# Designing a minibinder for an MmcQ-like protein

The target is an MmcQ-like protein from Rhodanobacteraceae.

Target sequence: MTSKQAHGLTAIQLDALCGKWPGVTRDIKWGADLVFSVGGKMFAVTPSDGSEGGRLSCKVADERFLELTDQPGVIPAPYMARAHWISITEPRRFSTAELEMFILDAYILVRAKLTKKLQAQLGELPTWKAKK

Starting binder sequence: QRINDEGSDEEEAEAVRFYREKLIERDPALAEISDDAIREFLRRNFNSYDEALFFLGRRFDADFPEVVAELRRLNQ

Predicted complex (target, then binder):
Amino acid sequence: MTSKQAHGLTAIQLDALCGKWPGVTRDIKWGADLVFSVGGKMFAVTPSDGSEGGRLSCKVADERFLELTDQPGVIPAPYMARAHWISITEPRRFSTAELEMFILDAYILVRAKLTKKLQAQLGELPTWKAKK
Amino acid sequence: QRINDEGSDEEEAEAVRFYREKLIERDPALAEISDDAIREFLRRNFNSYDEALFFLGRRFDADFPEVVAELRRLNQ
Repeated sequence: MTSKQAHGLTAIQLDALCGKWPGVTRDIKWGADLVFSVGGKMFAVTPSDGSEGGRLSCKVADERFLELTDQPGVIPAPYMARAHWISITEPRRFSTAELEMFILDAYILVRAKLTKKLQAQLGELPTWKAKK
Repeated sequence: QRINDEGSDEEEAEAVRFYREKLIERDPALAEISDDAIREFLRRNFNSYDEALFFLGRRFDADFPEVVAELRRLNQ
């Protein structure tokens, strides 16, 4: 079976990546979107059925926002530009590993903004590791 | 679950402004909905202002009749 172009992460792949990270909850919101949160704060969103080409929205570092949104297939998330959220509208432009790193970075960034008490309760940060 | 006082006044004001702008864009008569009604709607329906703004960019148009109906109840 021949592999096609890289595609975005599925809901199953996202859940397998981050669903067991400390403090992560997931929810279907607005009837359509799978939302991952840490400490009640969202860090990544994708259509729950894989529509829109597997569009992935996530928090990014303040200093990376302009460079990322200058790329084809990446825009400021609607209404969320000042919060430095992006929407990756063409996730096939990124490798699976790159998409997974976006999610890990988003989790770390959002978790870092939680109260120090909650951060301490969550323990060590997860690390990204390539999957075979 | 609802937004609590942990959100900043700046985040709330921004969210209220975006909702007001979008409401008026869709129906100018909704300029009569108060900021207090919009604020209460956000606090009742979302866990954070980020979630409220994501809804505005994702589902607001599809759910517009339900949003307006609730806003009108809160505006009374």

All structures here are predicted, and every binding outcome is computed from them rather than measured.

## Around the target's Trp30 and Tyr79

Should I expect Lys22Ile + Phe55Met in the binder to leave binding intact, or change it?

Predicted binding changes for the worse. Ile22, on helix 1, rests against target Tyr79, which lysine only grazed. Met55, on helix 4, still meets target Trp30, and binder Phe46 joins it there. These contacts do not explain the decline, though methionine may suit the flat indole less well than an aromatic ring does. The starting design remains the parent, the best design so far, on which each variant is built.

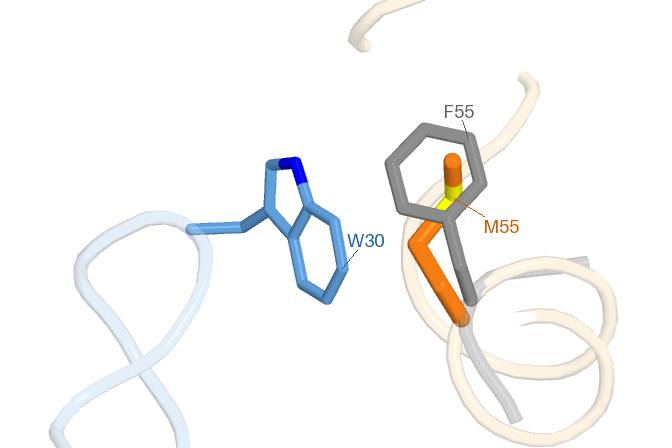
Phe55Met beside target Trp30, with the old side chain in gray, the new one in orange and the target in blue. Only one of the repeated predictions is pictured each time, with dashes for its possible hydrogen bonds; only those that persist from model to model count as bonds in the text.

Should I prioritize Phe18Leu + Tyr49Ser when choosing which binders to make?

There is no particular reason to, as predicted binding is about the same. Leucine preserves the contact of position 18 with target Tyr79, and neither residue at 49 steadily touches the target. Binder Leu53 leaves Tyr79 and binder Arg59 loses its hydrogen bond to the target's Trp30 backbone, apparently at little net cost. The parent stays.

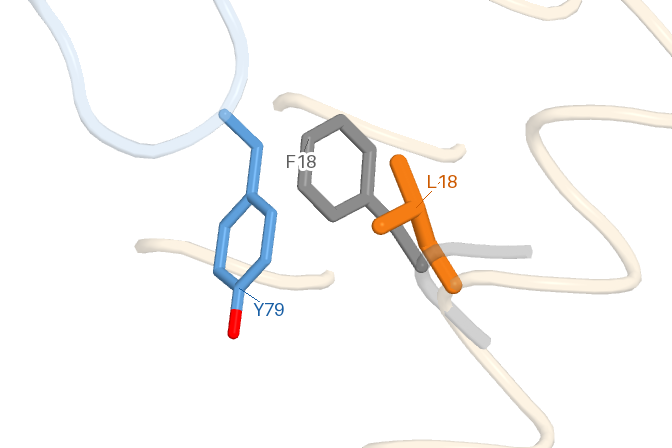
Phe18Leu next to target Tyr79.

Would the Phe46Tyr + Phe55Leu variant be a stronger or a weaker candidate?

Weaker, the prediction suggests. Loop position 46 only brushes target Trp30 with either ring. Leu55 gives up most of phenylalanine's contact with Trp30, and binder Arg59 loses both its packing and its hydrogen bond there. Poorer coverage of the tryptophan is a plausible cause.

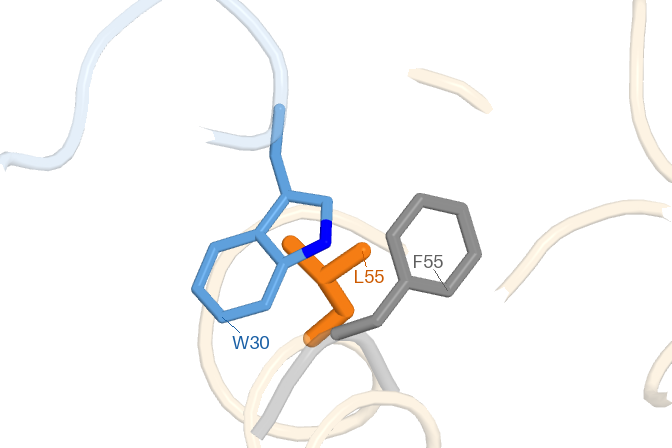
Phe55Leu next to target Trp30.

## The target's Tyr79, Met80 and Arg82

Should I expect Glu14Arg + Asp50Asn to alter binding?

Yes, for the worse in the model. Binder Glu14 forms a salt bridge with target Arg82, whereas arginine sets one positive charge against another, the likeliest problem. Asn50 keeps aspartate's contact with target Met80. Elsewhere, binder Phe54 leaves target Met42, and binder Arg59 loses its hydrogen bond to target Trp30.

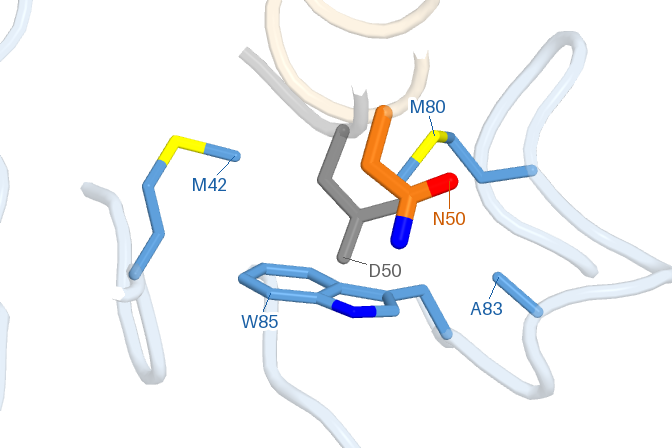
Asp50Asn among target Met42, Met80, Ala83 and Trp85.

Does Asp50Phe + Gly57Leu deserve priority?

No, predicted binding falls sharply. In the parent, Asp50 lies against target Met80 and Gly57 skims target Pro78 and Tyr79. The variant cannot be placed reliably on the target, so its contacts are unknown. Two larger side chains may keep helix 4 from seating.

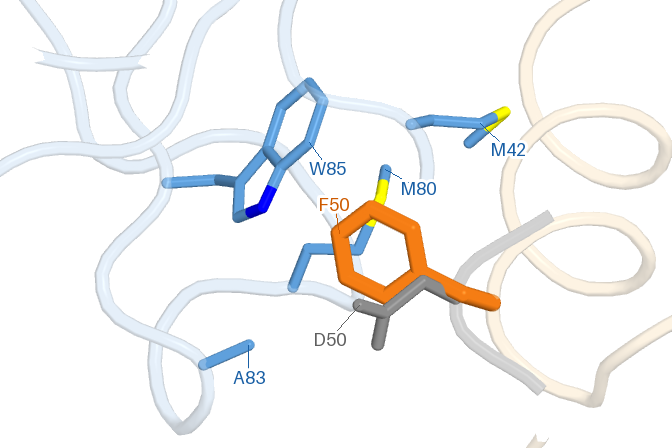
Asp50Phe with target Met42, Met80, Ala83 and Trp85.

Would Glu14Asp + Asp50Gly make a stronger or a weaker candidate?

A weaker one, by prediction. The shorter Asp14 retains the salt bridge to target Arg82, but Gly50 makes only glancing contact with target Met80 and Met42. Lost packing on Met80 and glycine's tendency to loosen helices could both contribute, although neither substitution is tested alone.

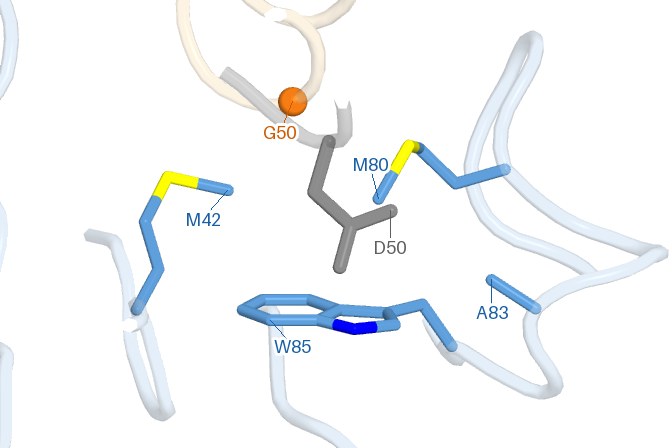
Asp50Gly with target Met42, Met80, Ala83 and Trp85.

Will Asp50Ile + Arg59Leu leave binding intact, or change it?

Computed binding stays essentially intact. Ile50 keeps the contact with target Met80 and also reaches target Trp85. Leu59 still lies against target Trp30 but cannot make arginine's hydrogen bond to its backbone. A hydrophobic gain may offset a polar loss, and neither substitution is carried forward.

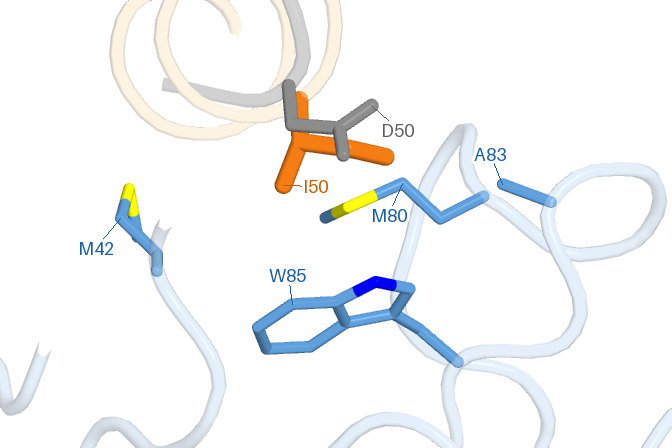
Asp50Ile among target Met42, Met80, Ala83 and Trp85.

Should I put Phe18Met + Leu56Ala high on my list?

No, binding is expected to fall. Both positions still touch target Tyr79, and binder Lys22 gains packing and a hydrogen bond there, while binder Leu53 loses contact with it. A flexible methionine and a small alanine may enclose the tyrosine less snugly than the original pair.

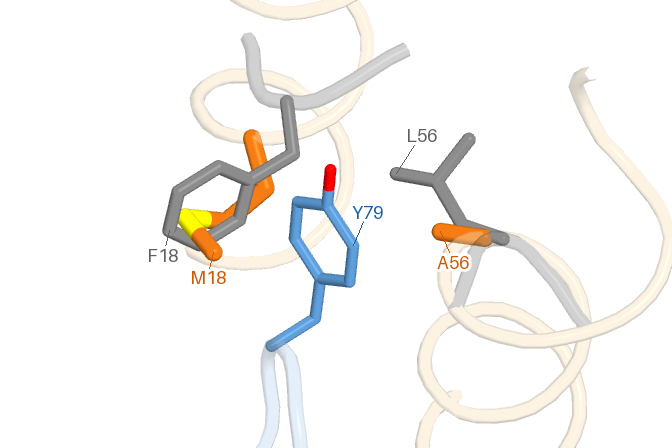
Phe18Met + Leu56Ala around target Tyr79.

Is Asp50Met + Leu53Trp a stronger or a weaker candidate?

Weaker, according to the model. The parent's Asp50 and Leu53 both meet target Met80, and Leu53 also meets target Tyr79. No trustworthy arrangement emerges for the variant, so crowding by the larger residues is only a guess.

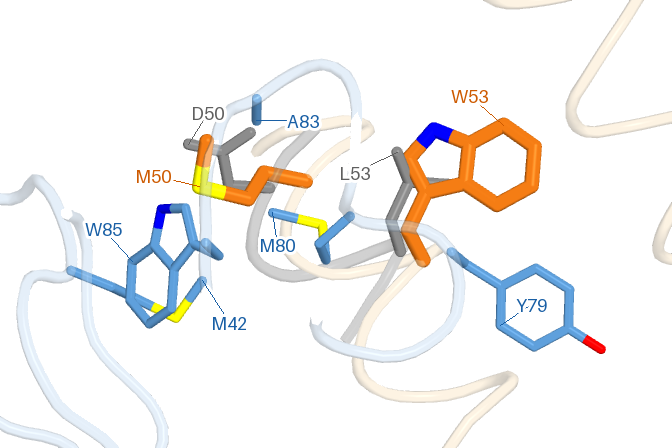
Asp50Met + Leu53Trp with target Met42, Tyr79, Met80, Ala83 and Trp85.

## Helix 4 and the target's strands

Should I expect Glu11Ala + Phe54Tyr to leave binding intact, or change it?

Predicted binding changes greatly for the better, and this variant becomes the parent. Position 11 has no steady target contact before or after. Binder Phe54 sits among target Trp30, Met42, Val45, Ser57 and Trp85. Tyrosine keeps the first three, trades the others for Asp33 and Met80, and hydrogen-bonds to Asp33. A ring with a polar tip seems well suited to this largely hydrophobic pocket with an acidic neighbor, though Ala11 may also contribute.

Nearby, binder Asp50 gains a hydrogen bond to target Trp85. Binder Arg59 takes over the Asp33 salt bridge from binder Arg58 and gives up its hydrogen bond to Trp30, while Arg58 settles against target Arg55.

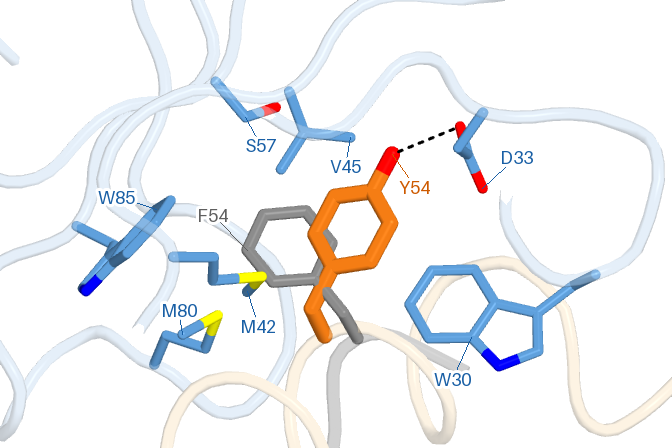
Phe54Tyr among target Trp30, Asp33, Met42, Val45, Ser57, Met80 and Trp85.

Should I prioritize Gly57Phe + Arg58Asp?

No, modelled binding drops far below the new parent's. Phe57 presses against target Pro78, Tyr79 and Ser87, where glycine made little or no contact. Asp58 swaps a salt bridge with target Glu52 for one with target Arg55, and puts negative charge near both Glu52 and Asp33. Binder Tyr54 switches its hydrogen bond from Asp33 to target Ser57, and binder Asp50 loses its bond to target Trp85. Repulsion and a displaced helix could both be involved.

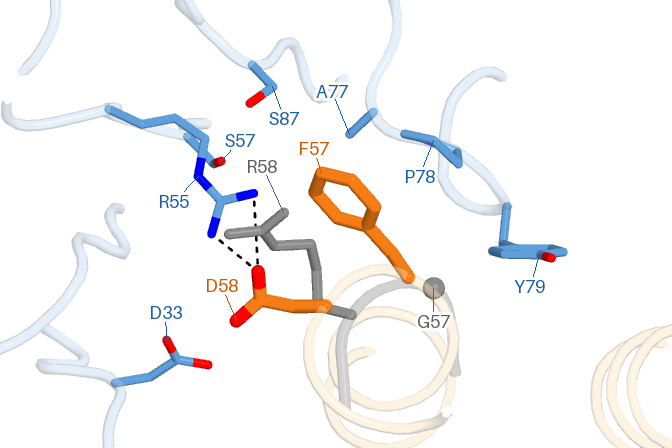
Gly57Phe + Arg58Asp with target residues including Asp33, Arg55, Pro78, Tyr79 and Ser87.

Would Ser48Ala + Arg59Lys bind more strongly or more weakly?

More weakly, the model suggests. Position 48 only grazes target Lys41 either way. Lys59 keeps the contact with target Trp30 and the salt bridge with target Asp33, but leans on Asp33 in place of Ala32. Binder Asp50 loses its hydrogen bond to target Trp85, which may account for part of the decline.

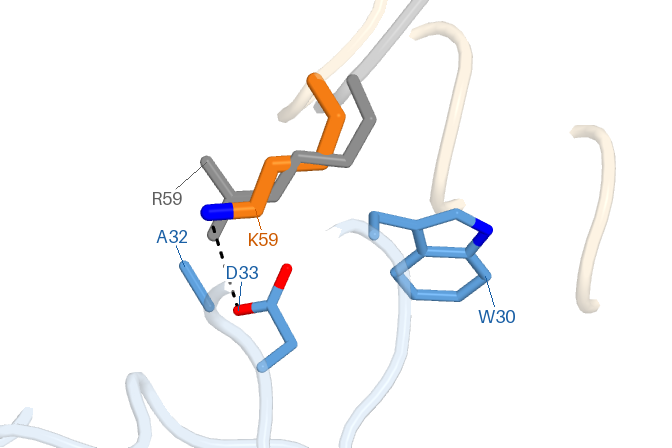
Arg59Lys beside target Trp30, Ala32 and Asp33.

## Helix 4 and the loop before it

Should I expect Phe46Ile + Phe55Tyr to affect binding?

Yes, predicted binding becomes much worse. In this parent both phenylalanines rest on target Trp30. Tyr55 stays there, but Ile46 hardly reaches it, and binder Asp50 loses its hydrogen bond to target Trp85. The tryptophan may prefer two plain aromatic rings as neighbors.

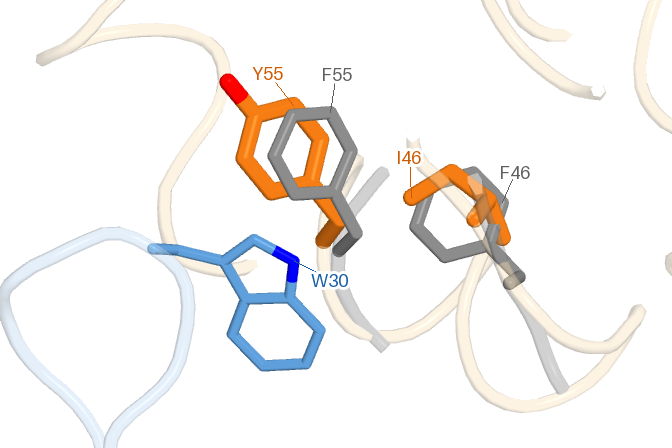
Phe46Ile + Phe55Tyr around target Trp30.

Is Phe46Ala + Phe55Arg worth prioritizing?

No, computed binding falls. Ala46 loses touch with target Trp30, while the binder's new Arg55 still lies against it. Binder Glu51 leaves target Met42, and binder Asp50 again loses its bond to target Trp85. Removing both rings probably leaves Trp30 less well covered.

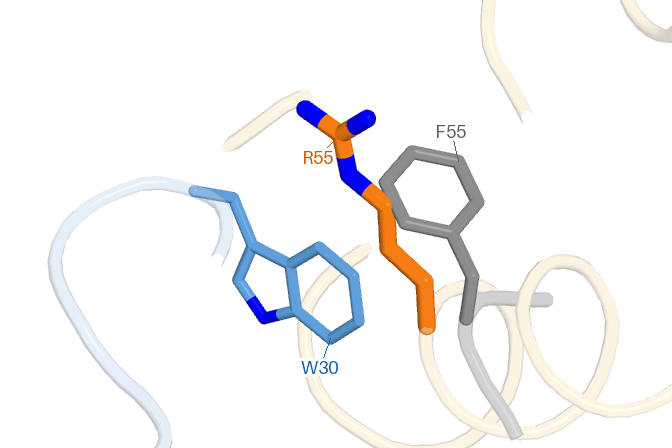
Phe55Arg beside target Trp30.

Would Phe46Tyr + Gly57Phe be a stronger or a weaker candidate?

Far weaker, by prediction. Tyr46 retains little contact with target Trp30, while Phe57 adds packing against target Pro78 and Tyr79. Binder Arg58 moves off target Arg55 to pair with target Asp33, and binder Tyr54 loses its hydrogen bond to Asp33. Both Phe57 variants lose this bond, suggesting that bulk here shifts helix 4.

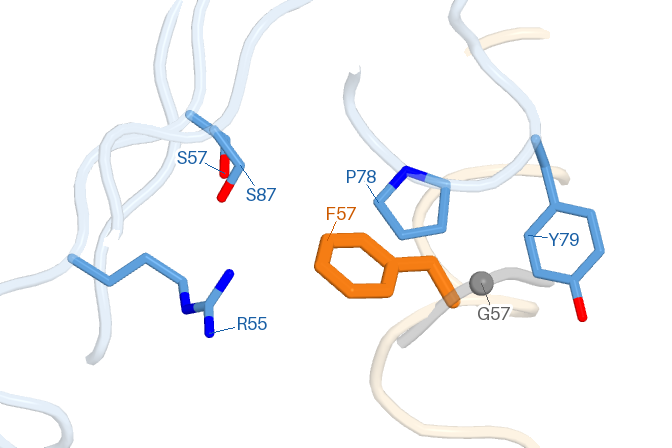
Gly57Phe with target Arg55, Ser57, Pro78, Tyr79 and Ser87.

Will Ala29Ser + Asp63Leu leave binding intact, or change it?

Predicted binding changes for the better, and this variant becomes the parent. Binder position 29, on helix 2, has no steady target contact with either residue. Leu63 just brushes target Trp30, where aspartate had no steady contact, and binder Tyr54 loses its contact with target Met80. These small shifts do not explain the gain.

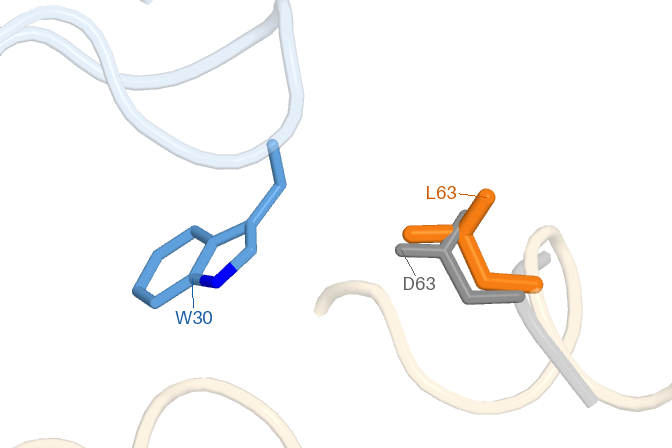
Asp63Leu near target Trp30.

Should I prioritize Asn47Asp + Asp50Asn?

There is no particular reason to, since expected binding is about the same. Asn47 only skims target Lys29 and Gly40, whereas Asp47 forms a salt bridge with Lys29. Asn50 stays against target Met80 but loses its packing and hydrogen bond with target Trp85. The effects may cancel, and the parent is kept.

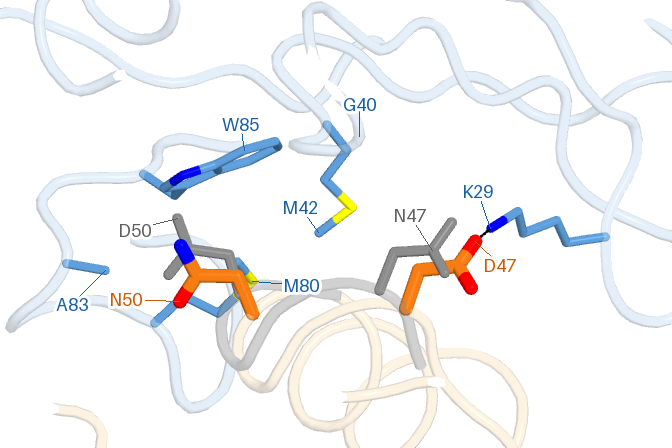
Asn47Asp + Asp50Asn with target Lys29, Gly40, Met42, Met80, Ala83 and Trp85.

## The whole interface

The best design carries Glu11Ala + Ala29Ser + Phe54Tyr + Asp63Leu. It is predicted to bind far better than the starting design, and its interface is modelled with confidence.

Final binder sequence: QRINDEGSDEAEAEAVRFYREKLIERDPSLAEISDDAIREFLRRNFNSYDEALYFLGRRFDALFPEVVAELRRLNQ

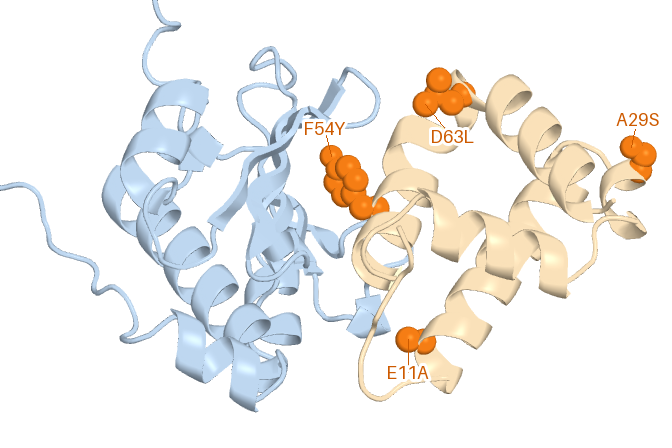
The final complex, with the target in pale blue, the binder in pale orange and the side chains that differ from the start as orange spheres.

The predictions favor an interface carried by binder helix 4, with Tyr54 resting among target Trp30, Met42 and Val45 and hydrogen-bonding to target Asp33. They favor phenylalanines at binder positions 46 and 55 against Trp30, and hydrophobic side chains at 18, 53 and 56 around target Tyr79. Complementary charges surround this core: binder Glu14, Glu51, Arg58 and Arg59 pair with target Arg82, Lys29, Glu52 and Asp33, respectively. Binder Asp50 hydrogen-bonds to target Trp85, although isoleucine or asparagine is tolerated in some combinations.

Because every substitution comes with a partner, the warnings for single positions are inferences. In the binder, the predictions argue against reversing the charge at 14 or 58, replacing Phe46 or Phe55, shrinking 50 to glycine or 56 to alanine, and adding bulk at Leu53 or especially Gly57.